# Fitting a minibinder to an acetyltransferase

A tryptophan on a β-strand, flanked by aliphatic side chains and a glycine-rich loop, was the landmark of this site. It belonged to the target, ribosomal protein S18-alanine N-acetyltransferase from Gemmatimonadaceae. Every structure and binding effect below was computed, so each is presumably a reasonable guess, but none was measured.

Target sequence: MSRRVARTAPRFAPEGLDVTVRPAVAGDLAAVIAIECDAFSDPWPASAFTEAIESDHLHFVVATTRTGALVAYLIGWFAGGDGEIANIAVAADARGHGIGGRLLDEALAIAWERGSATVHLEVRASNAAAQALYASRGFTPVGRRQGYYREPLEDAIVLRRTRDG

Starting 90-residue minibinder: MSEYRLIQSRNLENGRFDVYEDDDGNLLFSLRRPRGDDDDDDEDNYEEVYERYRLEDGEYRLIEAAPAESDEELPIFVQNWLLFHGNRRR

In silico complex, binder last:
Amino acid sequence: MSRRVARTAPRFAPEGLDVTVRPAVAGDLAAVIAIECDAFSDPWPASAFTEAIESDHLHFVVATTRTGALVAYLIGWFAGGDGEIANIAVAADARGHGIGGRLLDEALAIAWERGSATVHLEVRASNAAAQALYASRGFTPVGRRQGYYREPLEDAIVLRRTRDG
Amino acid sequence: MSEYRLIQSRNLENGRFDVYEDDDGNLLFSLRRPRGDDDDDDEDNYEEVYERYRLEDGEYRLIEAAPAESDEELPIFVQNWLLFHGNRRR
């Protein structure tokens, strides 16, 4: 009986994955793109993630497990004034462990630290699960963009989180 | 300009970035910020710089920058906006 796993089987795993959030690097892109293509019917093109990694002006982070598996990412733009979260995804087998909320909380903290007063994002009108996650972090609806998403065609709900509210 | 609608505003620490779209999906980007400081400033002097893009075959092409001299900040904001929103245009 070697191994730590055999002794304290999986109480840690069912509640929440222990992840580290860190800046994305070029070696992460294959895993990020795989998550993107699985999570969205209209994924960003691969070149968009390459541009995001090369930008000095974007917040691009990944979440990795203790074994180094990449399970989530977030891309935002936080430069004072109004901030924006442009993309967030969690790998299907890692959902339900609070990772999306953790990425949001850390992104909001960075936005506030950099002087943003608000953060905005868009979400498909039909995506009730994502909207519930955002509502749990204090985002509220402030607008609607008709036909914003293409495949399938769908409106976006614009959500806003204010630093003080 | 009469055909452009404001579709997004982003407040900056000391200025504002606005995005406009016309019925054909063409874009106008505007950045307003405090003037640098060469001038004898009446304070709150602002400069505005613009870039206009035409949508052709699913890609955006720059067709006008005003003023014509190179700006270092507006192209970065435009690049970020197109990254975030350009492949989701209606």

The binder's first strand lay against target D82, while its helix presented F77, N80, L83 and F84 to the surface around the tryptophan, target W77. Each step applied mutations to the incumbent, the best design so far, and was judged against it. Mutations always refer to the binder.

## The helix and the first strand

Step 1, I7->L/F84->Y/R89->I, sent computed binding sharply down. No reliable pose emerged. Binder I7 had only grazed target R145, and the tail residue R89 had sat near the like-charged target R150. Binder F84, however, had nestled among target L58, I75, G76, W77, E84 and A86. An added hydroxyl may have suited that largely nonpolar pocket poorly, although the mutations were not tested separately.

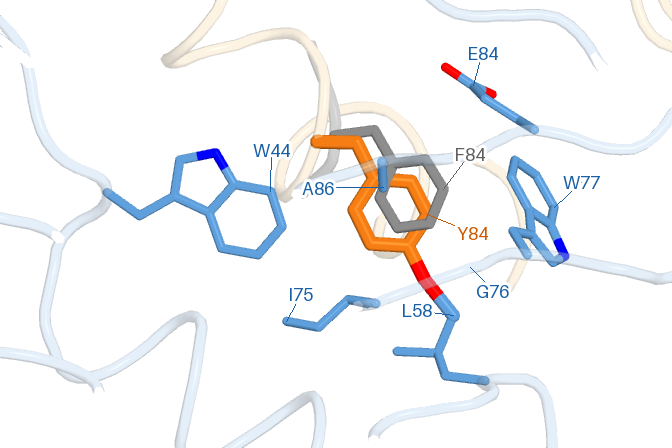
F84->Y among target L58, I75, W77 and A86, with the old side chain gray, the new one orange and target residues blue. The close-ups each come from a single predicted structure, whose polar contacts are dashed; the text follows the consensus of the predictions, so the two can differ.

Step 2, R10->W/F77->V/N87->L, gave a far poorer predicted binder. On the strand, R10 had formed a salt bridge with target E84 and hydrogen bonds to the backbone of target W77 and D82; tryptophan found no lasting contact. The pose shifted, and binder N11 lost its backbone bonds to target D82. Binder V77 now met target H57 instead of W77, and L87, just past the helix, reached target W44, but the new contacts evidently did not compensate.

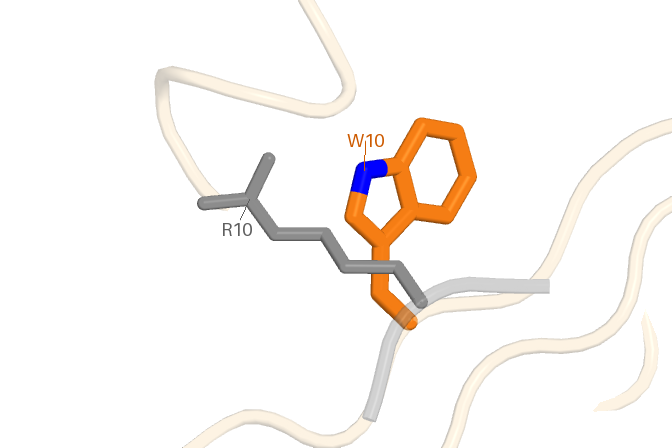
R10->W, with the old binder laid onto the new pose and no target residue near enough to draw.

Step 3, R10->S/L12->Q/D41->E, left predicted affinity about the same, and the incumbent stayed. Serine gave up the arginine's bonds and merely brushed target D82. Binder L12 had skimmed target G81, whereas glutamine hydrogen-bonded to the backbone of target D82. Loop position 41 made no stable contact either way. The salt bridge thus seemed dispensable, unless the glutamine offset its loss.

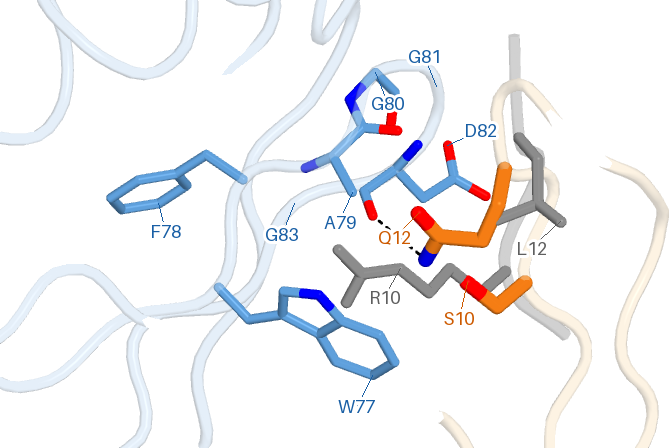
R10->S/L12->Q beside the target segment from W77 to G83.

Step 4, R10->F/L83->Y/F84->E, was predicted to destabilize the complex severely. The binder could no longer be placed with confidence. Besides removing the polar bonds of R10, the step put a bulky ring where L83 had fitted against target W44, A48 and A52, and a carboxylate in the phenylalanine's pocket. Burying a charge is costly, especially beside another acid such as target E84, which made this a plausible culprit.

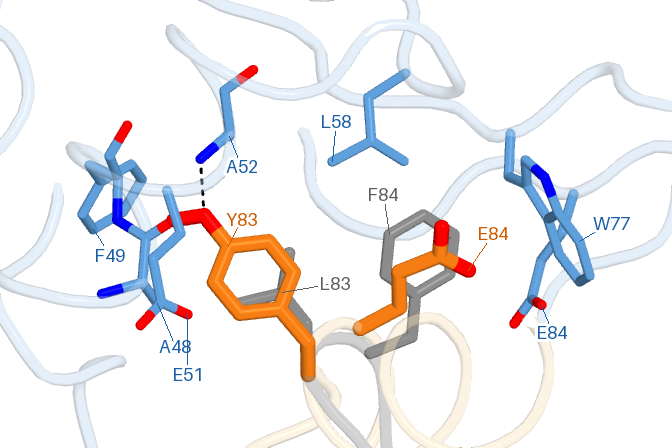
L83->Y/F84->E near target A48, A52, L58, W77 and E84.

## Around target W77

With step 5, F77->M/V78->A/N80->A, computed binding went down. Binder M77 still lay on target W77, as the phenylalanine had. Binder A80 also kept that contact but lost the asparagine's reach to target L58. Position 78 had no consistent target contact before or after, so any effect there was presumably indirect, perhaps through the seating of the helix.

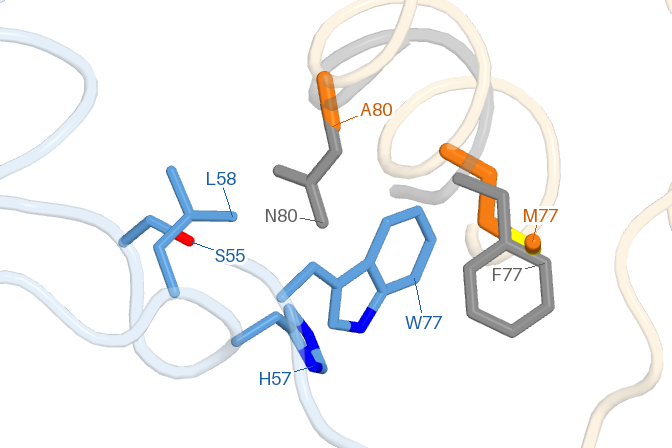
F77->M/N80->A near target H57, L58 and W77.

Step 6, E13->D/F77->L/L83->P, was computed to be highly unfavorable and yielded no dependable pose. The loop residue E13 had only skirted target G80 and G81, and leucine kept position 77 hydrophobic. Proline was the likeliest problem: lacking a backbone NH, it tends to break helices, and here it replaced a leucine that rested on the target.

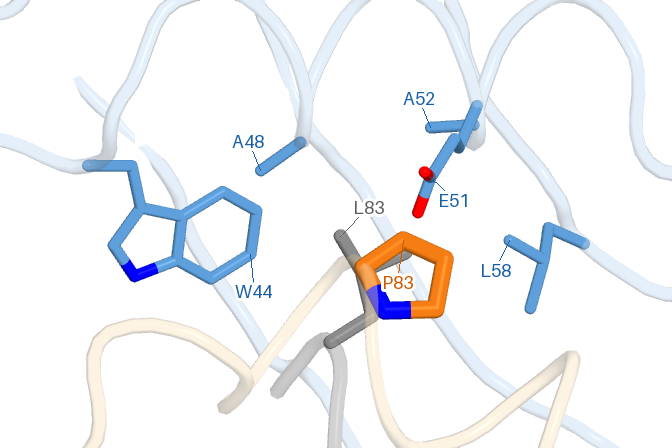
L83->P near target W44, A48 and A52.

After step 7, R10->Y/F17->I/N87->K, predicted affinity was much lower. Binder Y10 hydrogen-bonded to target E84 but lost the arginine's other contacts. On the second strand, I17 lost the phenylalanine's faint touch on target W77, while K87 let go of target P45. Binder F84 also moved toward target W44 and away from target G76 and E84, suggesting that these mutations had unsettled its fit.

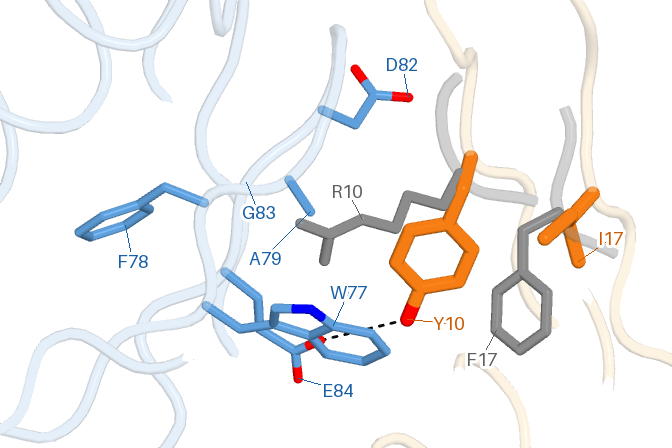
R10->Y/F17->I near target W77, D82 and E84.

Step 8, L12->Q/F77->L/N80->A, raised computed binding and became the incumbent. Binder L77 and A80 both lay against target W77, though A80 no longer reached target L58, and Q12 lightly touched target W77 and G81. Binder I76 gained contact with the tryptophan as R10 lost it, and L83 gained target E51. Smaller side chains may have let the helix settle differently, with alanine also favoring helical structure. Yet N80->A had been part of a loss in step 5, and F77->L in step 6, so the credit belonged to the combination.

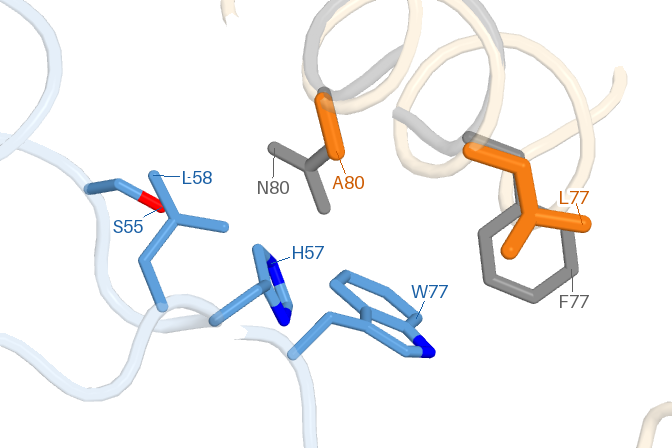
F77->L/N80->A near target H57, L58 and W77.

## The strand edge and the tail

Step 9, R10->S/E13->K/P75->S, was predicted to stabilize the complex, and it too was carried forward. In the incumbent, R10 had lain against target D82 and H120, close to the positive charge of target R145. Serine kept only the D82 contact. Binder I7 gained a backbone hydrogen bond to target R145, and Q12 one to target W77. K13 grazed target A79 through G81 as glutamate had, and position 75, at the start of the helix, stayed uninvolved. Relief of charge repulsion may have helped. That would fit the neutral result of step 3, where the departing arginine had had a salt bridge to lose.

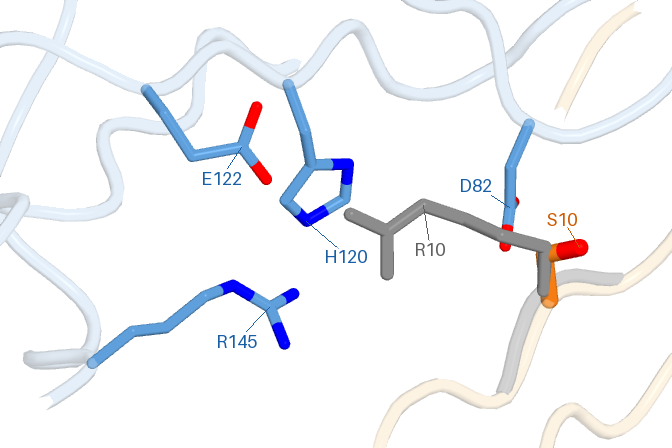
R10->S near target D82, H120, E122 and R145.

Step 10, Q12->I/L77->E/R89->E, made a much poorer predicted binder, with no trustworthy pose. Isoleucine could not supply the glutamine's side-chain hydrogen bonding to target W77, and glutamate put a charge where leucine had covered that ring. The tail residue R89, which had rested on target Y148, also reversed its charge. Any of these could have contributed.

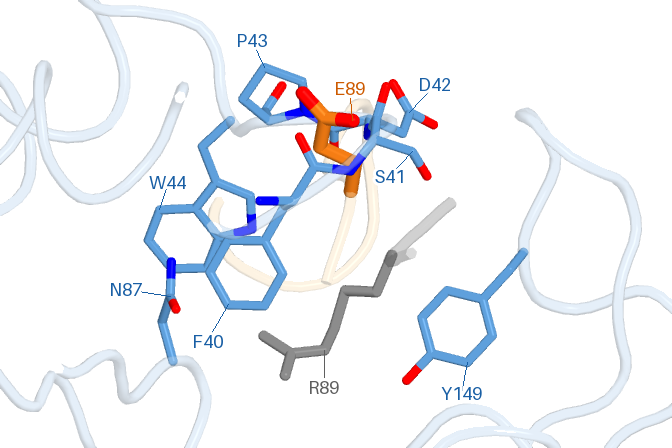
R89->E near target D42, W44 and Y149, with the variant laid onto the earlier pose.

In step 11, S10->Q/Q79->P/H85->R, computed binding fell steeply. The pose became uncertain. Glutamine lengthened the side chain next to target D82, and Q79, only marginally in touch with target E51, became a proline in mid-helix. Binder H85 had hydrogen-bonded to target E84 and Y148, a geometry that the longer arginine might not reproduce. Either helix mutation could explain the loss.

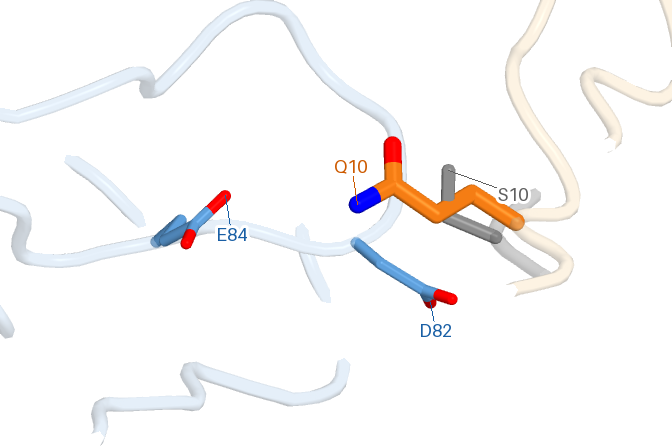
S10->Q near target D82 and E84, with the variant laid onto the earlier pose.

Step 12, N11->M/L83->F/R88->K, was computed to be strongly unfavorable, again without a convincing pose. Binder N11 had bonded to target D82 through its backbone, which methionine could in principle still do. The tail swap was conservative, at a residue only loosely near target D42 and Y148 through R150. Phenylalanine, like tyrosine in step 4, may have been too bulky where L83 met target A48, E51 and A52.

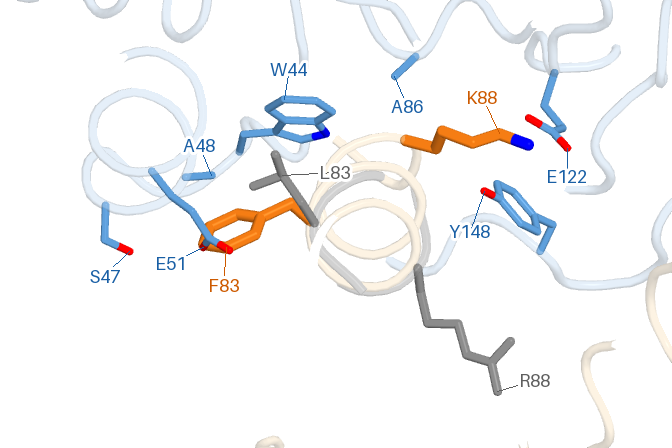
L83->F/R88->K near target W44, A48, E51 and Y148, with the variant laid onto the earlier pose.

## The pocket and its rim

Predicted affinity was far lower after step 13, F84->E/H85->K/R90->V. No credible placement remained. Binder R90 had held no regular contact, but the other mutations replaced both the ring in the pocket and the histidine bonded to target E84 and Y148. As in step 4, a carboxylate seemed a poor substitute for nonpolar packing.

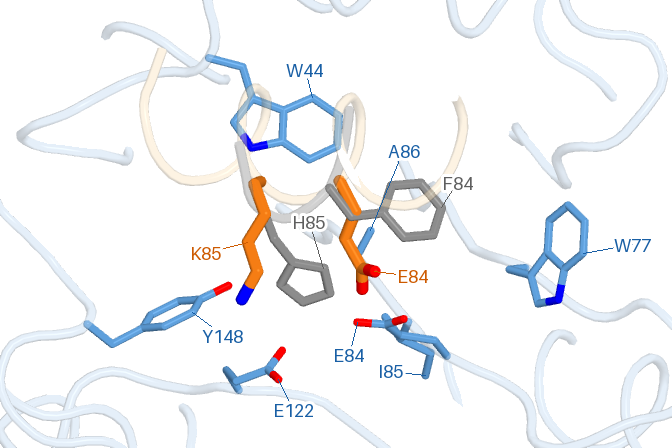
F84->E/H85->K near target W77, E84, A86 and Y148, with the variant laid onto the earlier pose.

Step 14, Q12->Y/A80->F/F84->Y, was predicted to destabilize the complex greatly. Binder Y12 lost the hydrogen bond to target W77, while F80 spread over target S55, L58 and W77. Binder Y84 kept target L58 and A86 and met W44, but lost target I75, G76, W77 and E84. Binder I7, S10 and I76 lost contacts too. The added bulk apparently lifted the helix out of its seat.

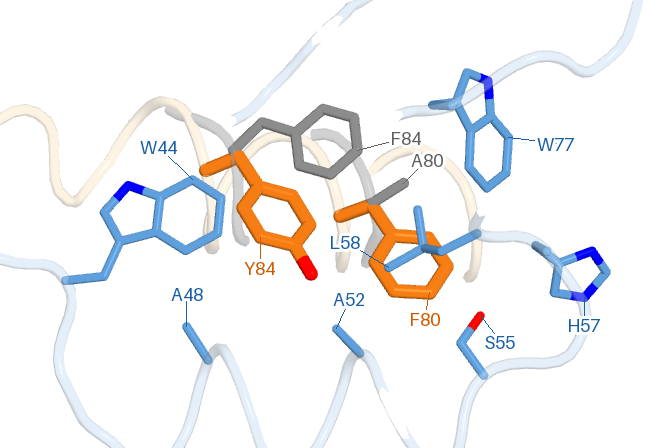
A80->F/F84->Y near target W44, S55, L58 and W77.

Step 15, Q12->L/K13->Y/A80->G, drove computed binding far down and left no well-defined pose. Leucine gave up the glutamine's bond to target W77, although the starting design had accommodated leucine there. Tyrosine brought a large ring next to target A79 through G81. Glycine removed the methyl group resting on target W77 and probably loosened the helix.

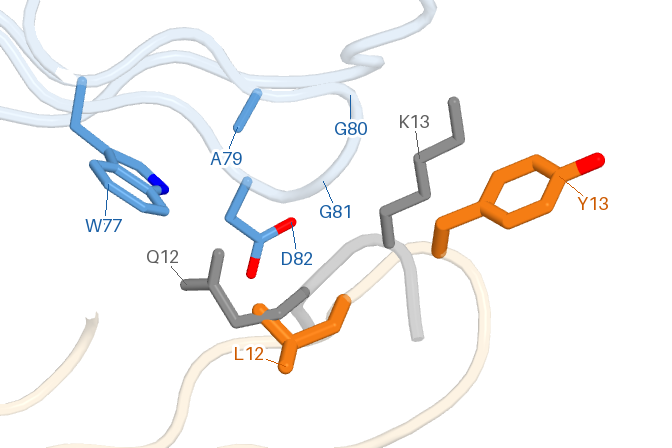
Q12->L/K13->Y near target W77 and A79 through D82, with the variant laid onto the earlier pose.

## What the target wants

The best design came from step 9 and carried R10->S/L12->Q/E13->K/P75->S/F77->L/N80->A. It was a far better predicted binder than the start, with a confidently modelled interface.

Final sequence: MSEYRLIQSSNQKNGRFDVYEDDDGNLLFSLRRPRGDDDDDDEDNYEEVYERYRLEDGEYRLIEAAPAESDEELSILVQAWLLFHGNRRR

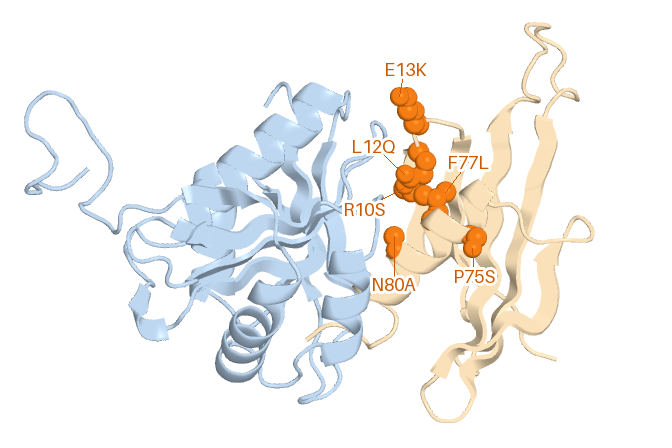
The whole final complex, with the target pale blue, the binder pale orange and side chains that differ from the start as orange spheres.

The predictions favored an intact helix with closely fitted nonpolar side chains. Binder F84 filled the pocket lined by target L58, I75, W77 and A86, and L83 lay against target A48, E51 and A52. Binder I76, L77 and a small A80 covered target W77. At the rim, binder H85 hydrogen-bonded to target E84 and Y148, while N87 and R89 rested on target P45 and Y148.

Along the strand, the predictions favored polar contacts: backbone bonds from binder N11 to target D82 and from binder I7 to target R145, a small serine at position 10, and a glutamine at position 12 able to bond to target W77.

Because mutations came in groups, the warnings are inferences. The predictions went against designs with proline or glycine within the helix, glutamate at binder position 77 or 84, tyrosine at 84, aromatic rings at 10, 80 or 83, or a long basic side chain in place of binder H85.